The target is 2-amino-4-hydroxy-6-hydroxymethyldihydropteridine pyrophosphokinase from Bacteroidales, an enzyme of folate biosynthesis. The site is a surface formed by two helices and the neighbouring strands and loops, with a hydrophobic patch bordered by charged side chains.

Target sequence: MYVYFSLGTNLGDKEHNLRLAVRKIEERVGKVISLSAFYTTAPWGFSSEHTFLNAAACVETLLPPLSVLHFTQEIEREMGRTHKSVGRVYSDRVIDIDLLLYGDQVLDTPELKLPHPLMHERRFVLEPLVEIAPDLVHPVLKKKMLELL

The starting design is a 69-residue minibinder with two helices joined by a loop: QFSRAFRRAQAEFEAFVAPFLEFLERMRELGLEDEPESQREKERYERKHLRLQRKARRELELDRARQAQ

Modelled complex:
């Protein structure tokens, strides 16, 4: 089953964060089929320290949707847990991993909504996704990713 | 159509994933994630996860190769 992720980071070594997240996804979720270029986004960008680096990935998984979600949540926690403060470890999110699509499945549960309900409204999601899958059809909107951009 | 070998490998992988996720959640709930013993056990789960995932993927690729001939 092909699953699509949006990856984002605005803290620390941003390229390292994206590459580490992709490596962890490959270890736990499945084979990375494609990875977009890394896109810089600065919606209010007066300072480079507030910029985001975003990417999209296609992964072939053998896992059901909830297992994929739970592993991506664990990856986010692990990467956030590597930040330390004096005397305590504070869990900050260094990486955001959003599950956009799981094949053509449509799910609407409290835990997981597929397709991601906001993906079609976010250029920082769509731009990298169109790079790797321009002809992929959104199973609810019945439009290609390219047509949503 | 998947072979018996793939279906068995996939079933073994899926049966392992639930305990692995439960272990991760339990360590988080107990505040034990950073303990050396918890990290060693996590590494054991991770090695088995990789092994079972690779096994199931190998069987899938064999099925695909047979169907493509």
């Amino acid at each position: 089953m092909y699953v699509y992720f949006s990856l984002g980071t605005n803290l620390g070594d941003k390229e390292h964060n994206l590459r580490l997240a992709v490596r962890k996804i490959e270890e736990r979720v499945g084979k990375v089929i494609s990875l977009s270029a890394f896109y810089t986004t600065a919606p209010w960008g007066f300072s480079s320290e507030h910029t985001f680096l975003n990417a999209a990935a296609c992964v072939e998984t053998l896992l059901p949707p909830l297992s994929v979600l739970h592993f991506t949540q664990e990856i986010e926690r692990e990467m956030g847990r590597t930040h330390k403060s004096v005397g305590r470890v504070y869990s900050d999110r260094v990486i955001d991993i959003d599950l956009l699509l799981y094949g053509d499945q449509v799910l609407d549960t409290p835990e997981l909504k597929l397709p991601h309900p906001l993906m079609h409204e976010r250029r920082f999601v769509l731009e990298p996704l169109v790079e790797i899958a321009p002809d992929l059809v959104h199973p609810v909107l019945k439009k290609k990713m390219l047509e949503l951009l | 159509q998947f072979s018996r070998a793939f279906r068995r490998a996939q079933a073994e992988f899926e049966a392992f994933v639930a305990p692995f996720l439960e272990f991760l959640e339990r360590m988080r709930e107990l505040g034990l994630e950073d303990e050396p013993e918890s990290q060693r056990e996590k590494e054991r789960y991770e090695r088995k996860h990789l092994r079972l995932q690779r096994k199931a993927r190998r069987e899938l690729e064999l099925d695909r190769a047979r169907q493509a001939q």

Nothing here has been tested at the bench, and all structures and effects on binding are a model's predictions.

The binder's first helix lies over target L62, L63 and F71, and its loop meets target R77 and R81. Its second helix runs past target E78 and R28 to E60. Each mutant is made from, and compared with, the working design, meaning the best so far. Swaps always refer to binder residues.

## Mutant 1: F6L and E33L

Together, F6L and E33L are predicted to be severely damaging. In the working design, F6 rests against target L62, while E33, in the loop, forms salt bridges with target R77 and R81. Leucine is smaller than the first residue and lacks the charge of the second. The model cannot place this mutant with confidence, so its contacts are unknown and neither swap can be singled out.

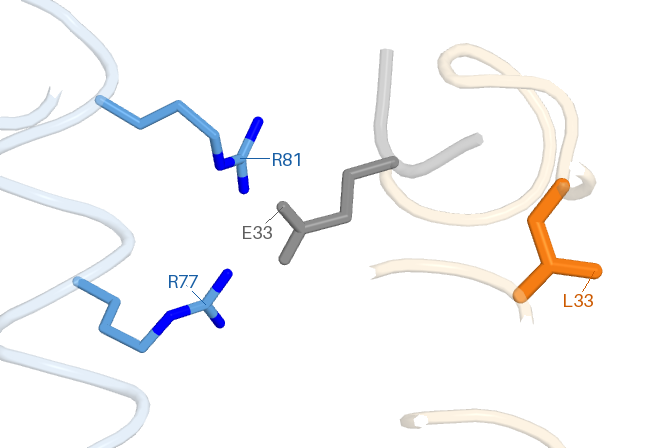
E33L, with the mutant overlaid on the earlier pose near target R77 and R81; the old side chain is gray, the new one orange and target residues blue. These views use one predicted model apiece and draw its polar contacts as dashes; only those that persist from model to model count as bonds in the text.

## Mutant 2: V17A and D34F

With V17A and D34F, the design is far less likely to bind, by the model. V17, on the first helix, touches target L63 and F71, and D34, in the loop, pairs with target R81. No reliable pose emerges for the mutant. Alanine may leave a hydrophobic gap, and phenylalanine cannot make the salt bridge; either or both could matter.

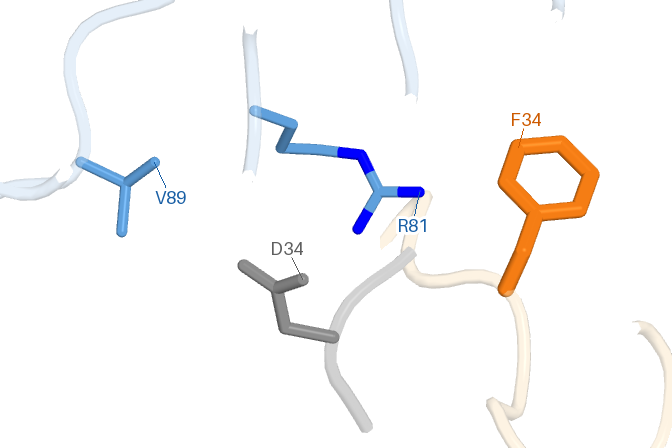
D34F, with the mutant overlaid on the earlier pose near target R81 and V89.

## Mutant 3: R64K

R64K is predicted to be tolerated. Near the end of the second helix, lysine makes the same salt bridge to target E60 as arginine does, which suggests that either long, positive side chain serves. With no gain, the working design keeps R64.

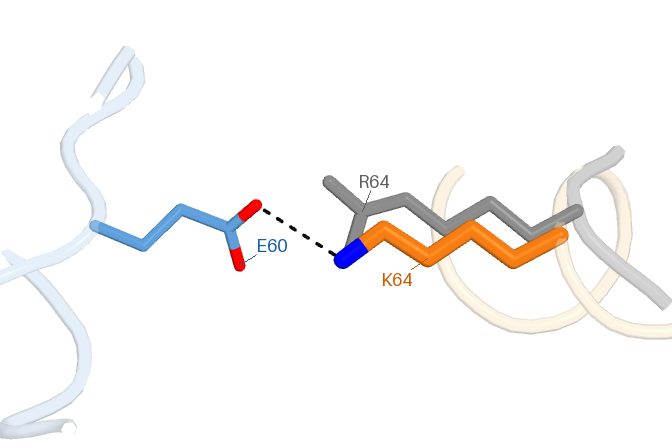
R64K beside target E60.

## Mutant 4: E33K

After E33K, predicted binding is essentially unchanged. The loop gives up this residue's salt bridges to target R77 and R81, and the lysine only grazes target E78. Elsewhere, binder K42 approaches target K24, and binder R57 stops leaning on target K31. The E33 bridges thus look dispensable, perhaps offset by the glutamate's closeness to target E74, so their loss alone is a poor explanation for mutant 1. The swap is not kept.

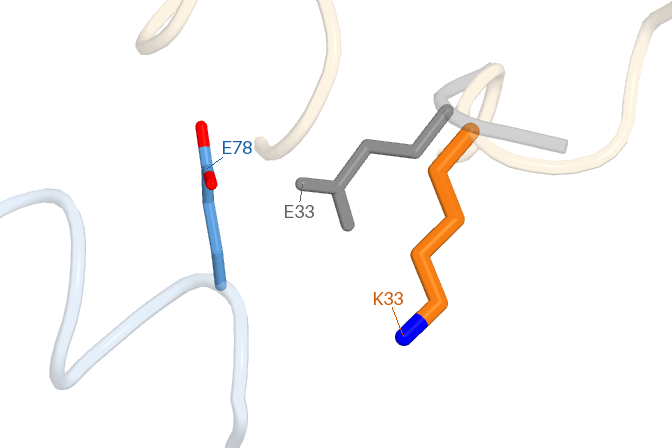
E33K near target E78, with the old binder overlaid on the new pose.

## Mutant 5: R57K

The R57K mutant is predicted to bind much worse. On the second helix, R57 lies against target K31 and holds target E60 through both a salt bridge and a backbone hydrogen bond. Lysine does none of this and merely brushes target L62. Binder F6 also leaves target L62, and binder Q53 loses its bond to the backbone of target E27. Charge is apparently not enough here; arginine's broad, flat end may be what seats the helix.

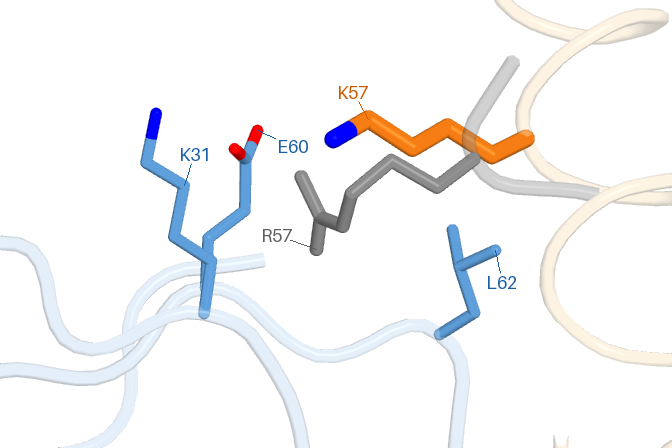
R57K among target K31, E60 and L62.

## Mutant 6: F20E

F20E is predicted to be very harmful. F20, on the first helix, meets the ring of target F71, and with glutamate in its place the model finds no convincing pose. The likely cause is that an aromatic contact is replaced by a charge, which is costly to bury against a hydrophobic patch.

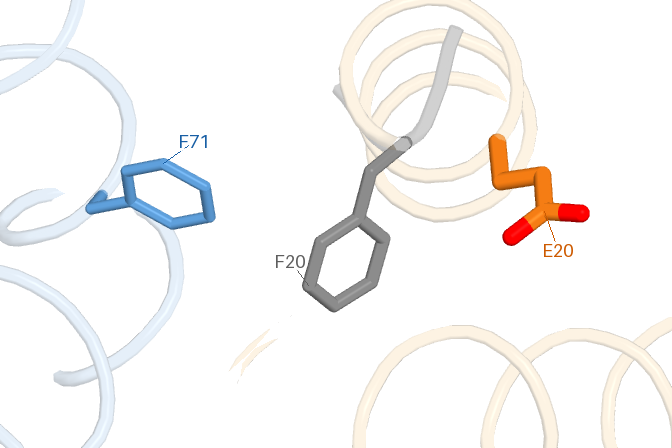
F20E, with the mutant overlaid on the earlier pose at target F71.

## Mutant 7: E46R and Q53K

With E46R and Q53K, both on the second helix, predicted binding is sharply reduced. E46 has a salt bridge to target R28, and Q53 a hydrogen bond to the backbone of target E27. R46 only skims target E27, and K53 has faint contact with target E26, E27 and L62. Binder E33 also loses its bridge to target R81, and binder R57 its bond to the backbone of target E60. Repulsion between R46 and target R28 is plausible, but this pair does not isolate it.

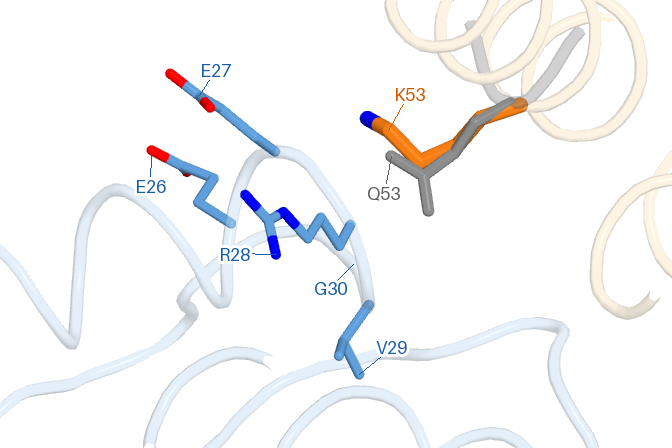
Q53K beside the target stretch from E26 to G30.

## Mutant 8: F13Y and L21K

Combining F13Y and L21K on the first helix is predicted to be strongly damaging. Y13 still covers target L62 and L63, as phenylalanine does. K21 keeps leucine's contacts with target H70 and F71, and hydrogen-bonds to target S67 where leucine simply touches it. So similar a set of contacts does not explain the drop. Burying a hydroxyl or a charge in this largely nonpolar region may be the cost.

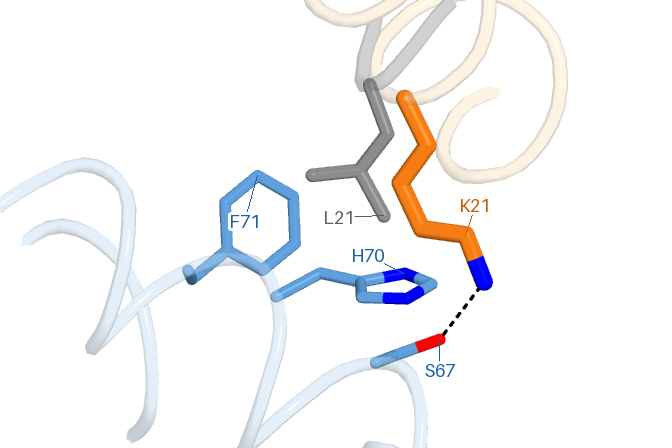
L21K against target S67, H70 and F71.

## Mutant 9: R57F

The R57F mutant is predicted to bind better. The arginine's salt bridge and hydrogen bond to target E60 disappear, and the ring lies across target G30, K31, E60 and L62. Read with R57K, this suggests that the position rewards a broad, flat group more than a positive charge. Even charged target residues offer carbon surfaces for a ring to cover. R57F enters the working design.

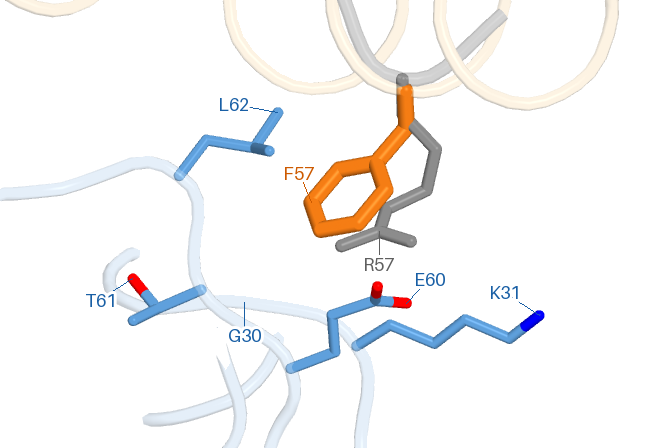
R57F over target G30, K31, E60, T61 and L62.

## Mutant 10: Q53K

On its own, Q53K is predicted to be harmless. In the working design, Q53 now hydrogen-bonds to the backbone of target E26, E27 and G30. Lysine keeps only the bond to E26, while binder Q10 and V17 pick up contact with target L62 and L63, respectively. This points toward E46R as the trouble in mutant 7, though that design still had R57. Q53 stays.

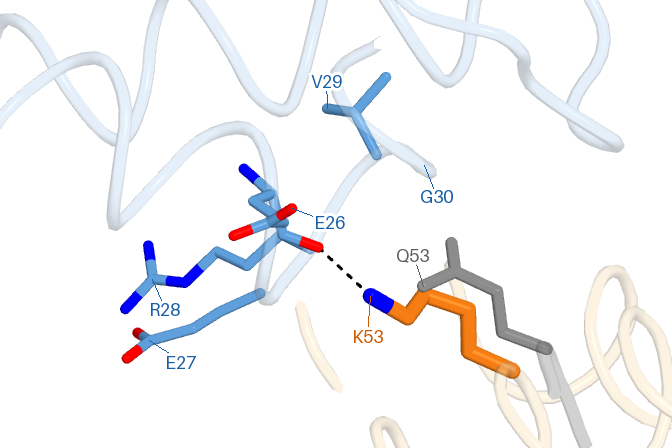
Q53K alongside target E26, E27, R28, V29 and G30.

## Mutant 11: R64H

R64H leaves the design less likely to bind, by the model. The salt bridge to target E60 gives way to a glancing contact, probably because histidine is shorter and mostly uncharged. Binder E61 is no longer close to the like charge of target E60, but any relief does not cover the loss.

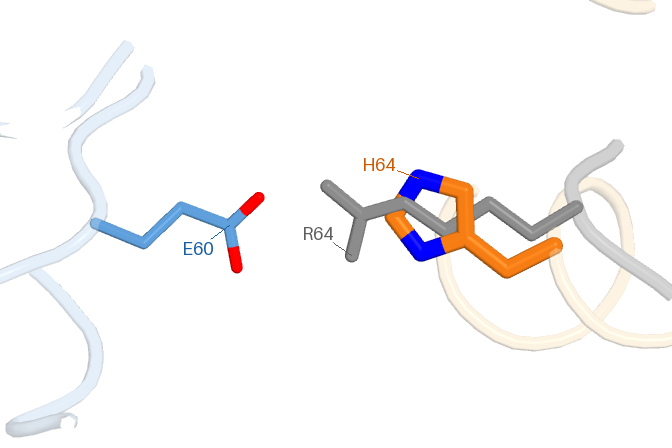
R64H near target E60.

## Mutant 12: Q10L

Q10L is predicted to be tolerated, with no clear gain. On the first helix, glutamine's hydrogen bond to the backbone of target L62 is exchanged for nonpolar contact with the same residue. The two seem about equally useful, and the working design retains Q10.

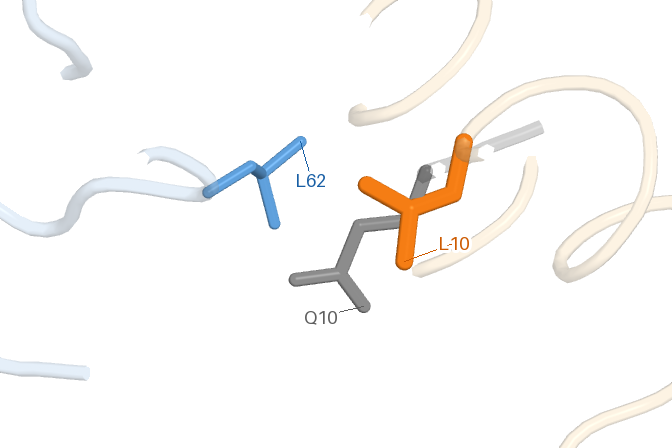
Q10L next to target L62.

## Mutant 13: H49F and F57R

When H49F is paired with the reversal F57R, predicted binding is reduced. F49, on the second helix, still touches target R28 and F71 but cannot make histidine's hydrogen bond to the R28 backbone. R57 only brushes target G30, K31 and L62, where the ring sits snugly, and binder Q53 loses its bonds to target E26 and G30. Undoing R57F could account for the decline, so the effect of H49F remains open.

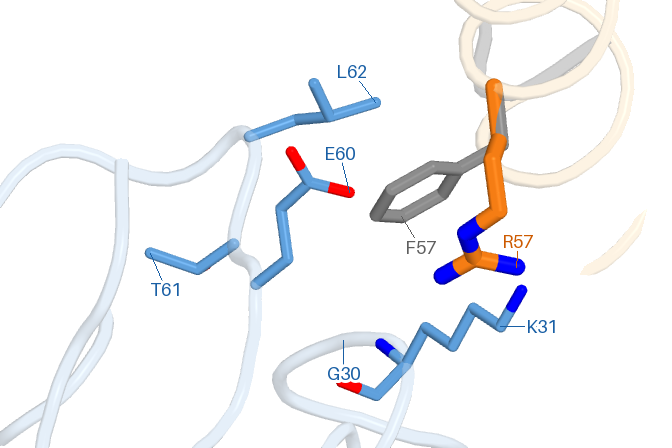
F57R by target G30, K31, E60, T61 and L62.

## Mutant 14: Q10L and E46L

Q10L with E46L is predicted to be advantageous. L10 again trades a backbone hydrogen bond for packing against target L62. L46 replaces the salt bridge to target R28 with nonpolar contact, presumably along the arginine's carbon chain.

Other contacts shift too. Binder V17 moves from target F71 to L63, L21 gains target S67, and F6 leaves target L62. Binder K42 takes over from binder R28 in pairing with target E74. Since Q10L alone is neutral, the gain probably comes from E46L or from the combination. Both swaps join R57F in the working design.

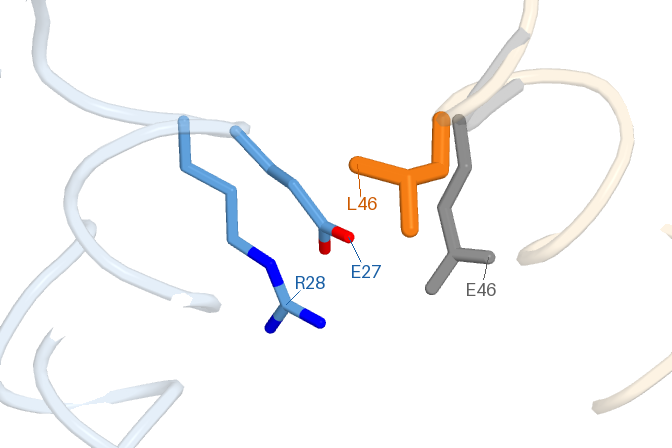
E46L beside target E27 and R28.

## Mutant 15: E14Q

E14Q leaves predicted binding about the same. E14, on the first helix, has no lasting contact with the target, whereas glutamine hydrogen-bonds to the backbone of target L62. The bond may do little more than replace one to water, and the swap is not adopted.

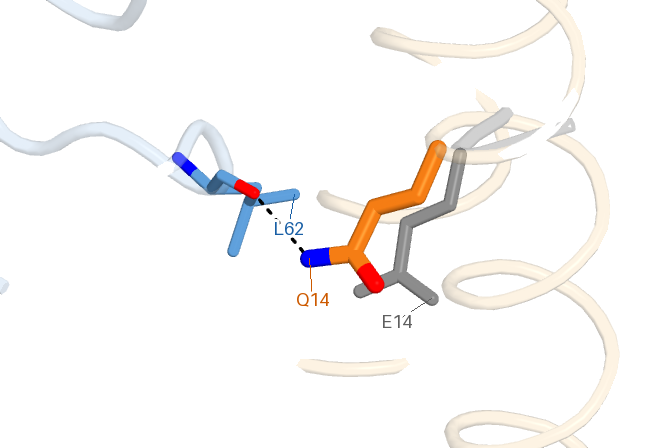
E14Q near target L62.

## Mutant 16: E14Q and Q67A

The pairing of E14Q and Q67A is predicted to be harmless. Q14 again bonds to the backbone of target L62, and binder V17 regains target F71. Position 67, at the tail of the second helix, makes no stable target contact as glutamine or alanine, which fits its lack of effect. Neither swap is carried forward.

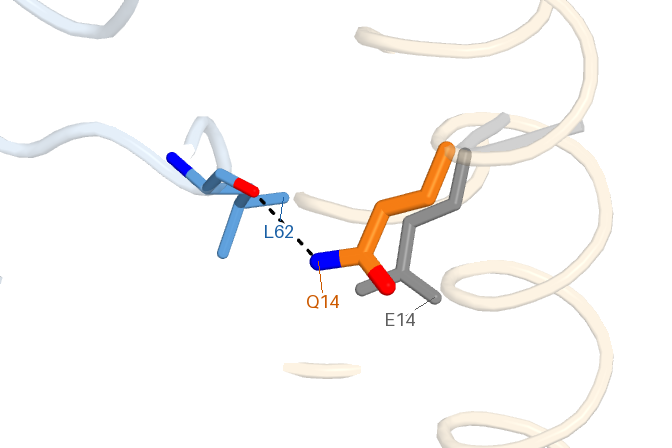
E14Q, in the double mutant, near target L62.

## Mutant 17: L21N

With L21N, the design is predicted to bind worse. Leucine spans target S67, H70 and F71, while the polar asparagine hardly reaches F71. This single swap suggests that the position needs nonpolar bulk, consistent with the result for the pair containing L21K.

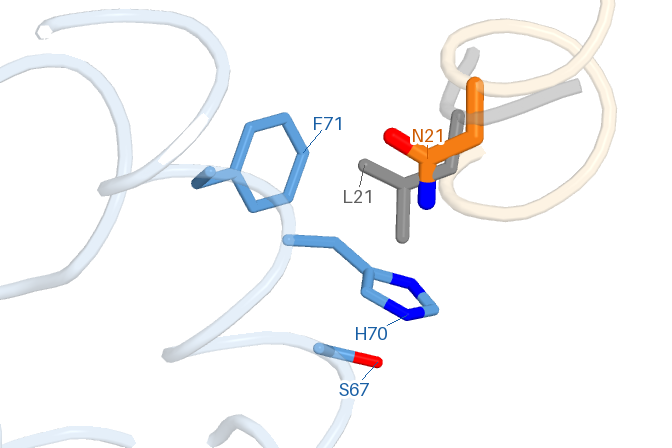
L21N facing target S67, H70 and F71.

## Mutant 18: R64F

R64F is predicted to be highly damaging. Phenylalanine cannot form arginine's salt bridge to target E60, and the model gives no trustworthy pose in which to examine it. With lysine tolerated and histidine harmful, the position appears to need a positive charge on a long side chain. The ring that suits position 57 does not transfer here.

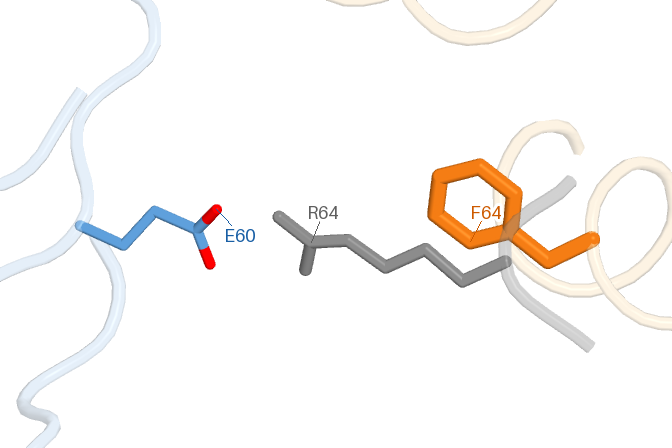
R64F, with the mutant overlaid on the earlier pose at target E60.

## The resulting design

The best design overall is mutant 14, which carries Q10L, E46L and R57F. It is predicted to bind better than the starting design, and its interface is modelled with confidence.

Its sequence is: QFSRAFRRALAEFEAFVAPFLEFLERMRELGLEDEPESQREKERYLRKHLRLQRKAFRELELDRARQAQ

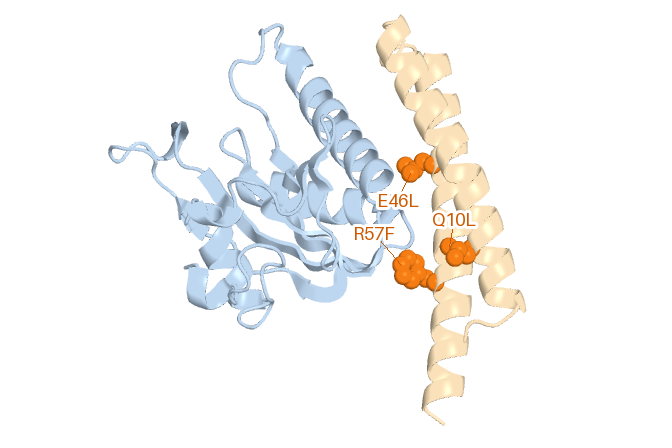
The whole final complex, with the target in pale blue, the binder in pale orange and side chains that differ from the start as orange spheres.

## What this target wants

The predictions favor a nonpolar face on the first helix, with binder L10, F13, V17, F20 and L21 covering target L62, L63, S67, H70 and F71. The clearest evidence is at positions 20 and 21, where a charged and a polar swap, respectively, reduce predicted binding. Positions 13 and 17 are varied only in pairs, so their needs are less certain.

On the second helix, the predictions favor phenylalanine at 57, lying across target G30, K31 and E60 to L62. They also favor leucine at 46 against target R28, at least alongside L10. Position 64 needs arginine or lysine to pair with target E60. Binder H49 and Q53 bond to the target backbone from E26 to R28, though 53 also accepts lysine.

Salt bridges differ in value. The one from 64 appears important, those from 33 appear dispensable, and those from 46 and 57 can give way to packing. The bridge from binder D34 to target R81 is never tested alone. An extra hydrogen bond from position 14 brings no predicted gain.

The predictions argue against polar or charged groups at 20 and 21, lysine at 57, histidine or phenylalanine at 64, and probably a positive charge at 46 facing target R28.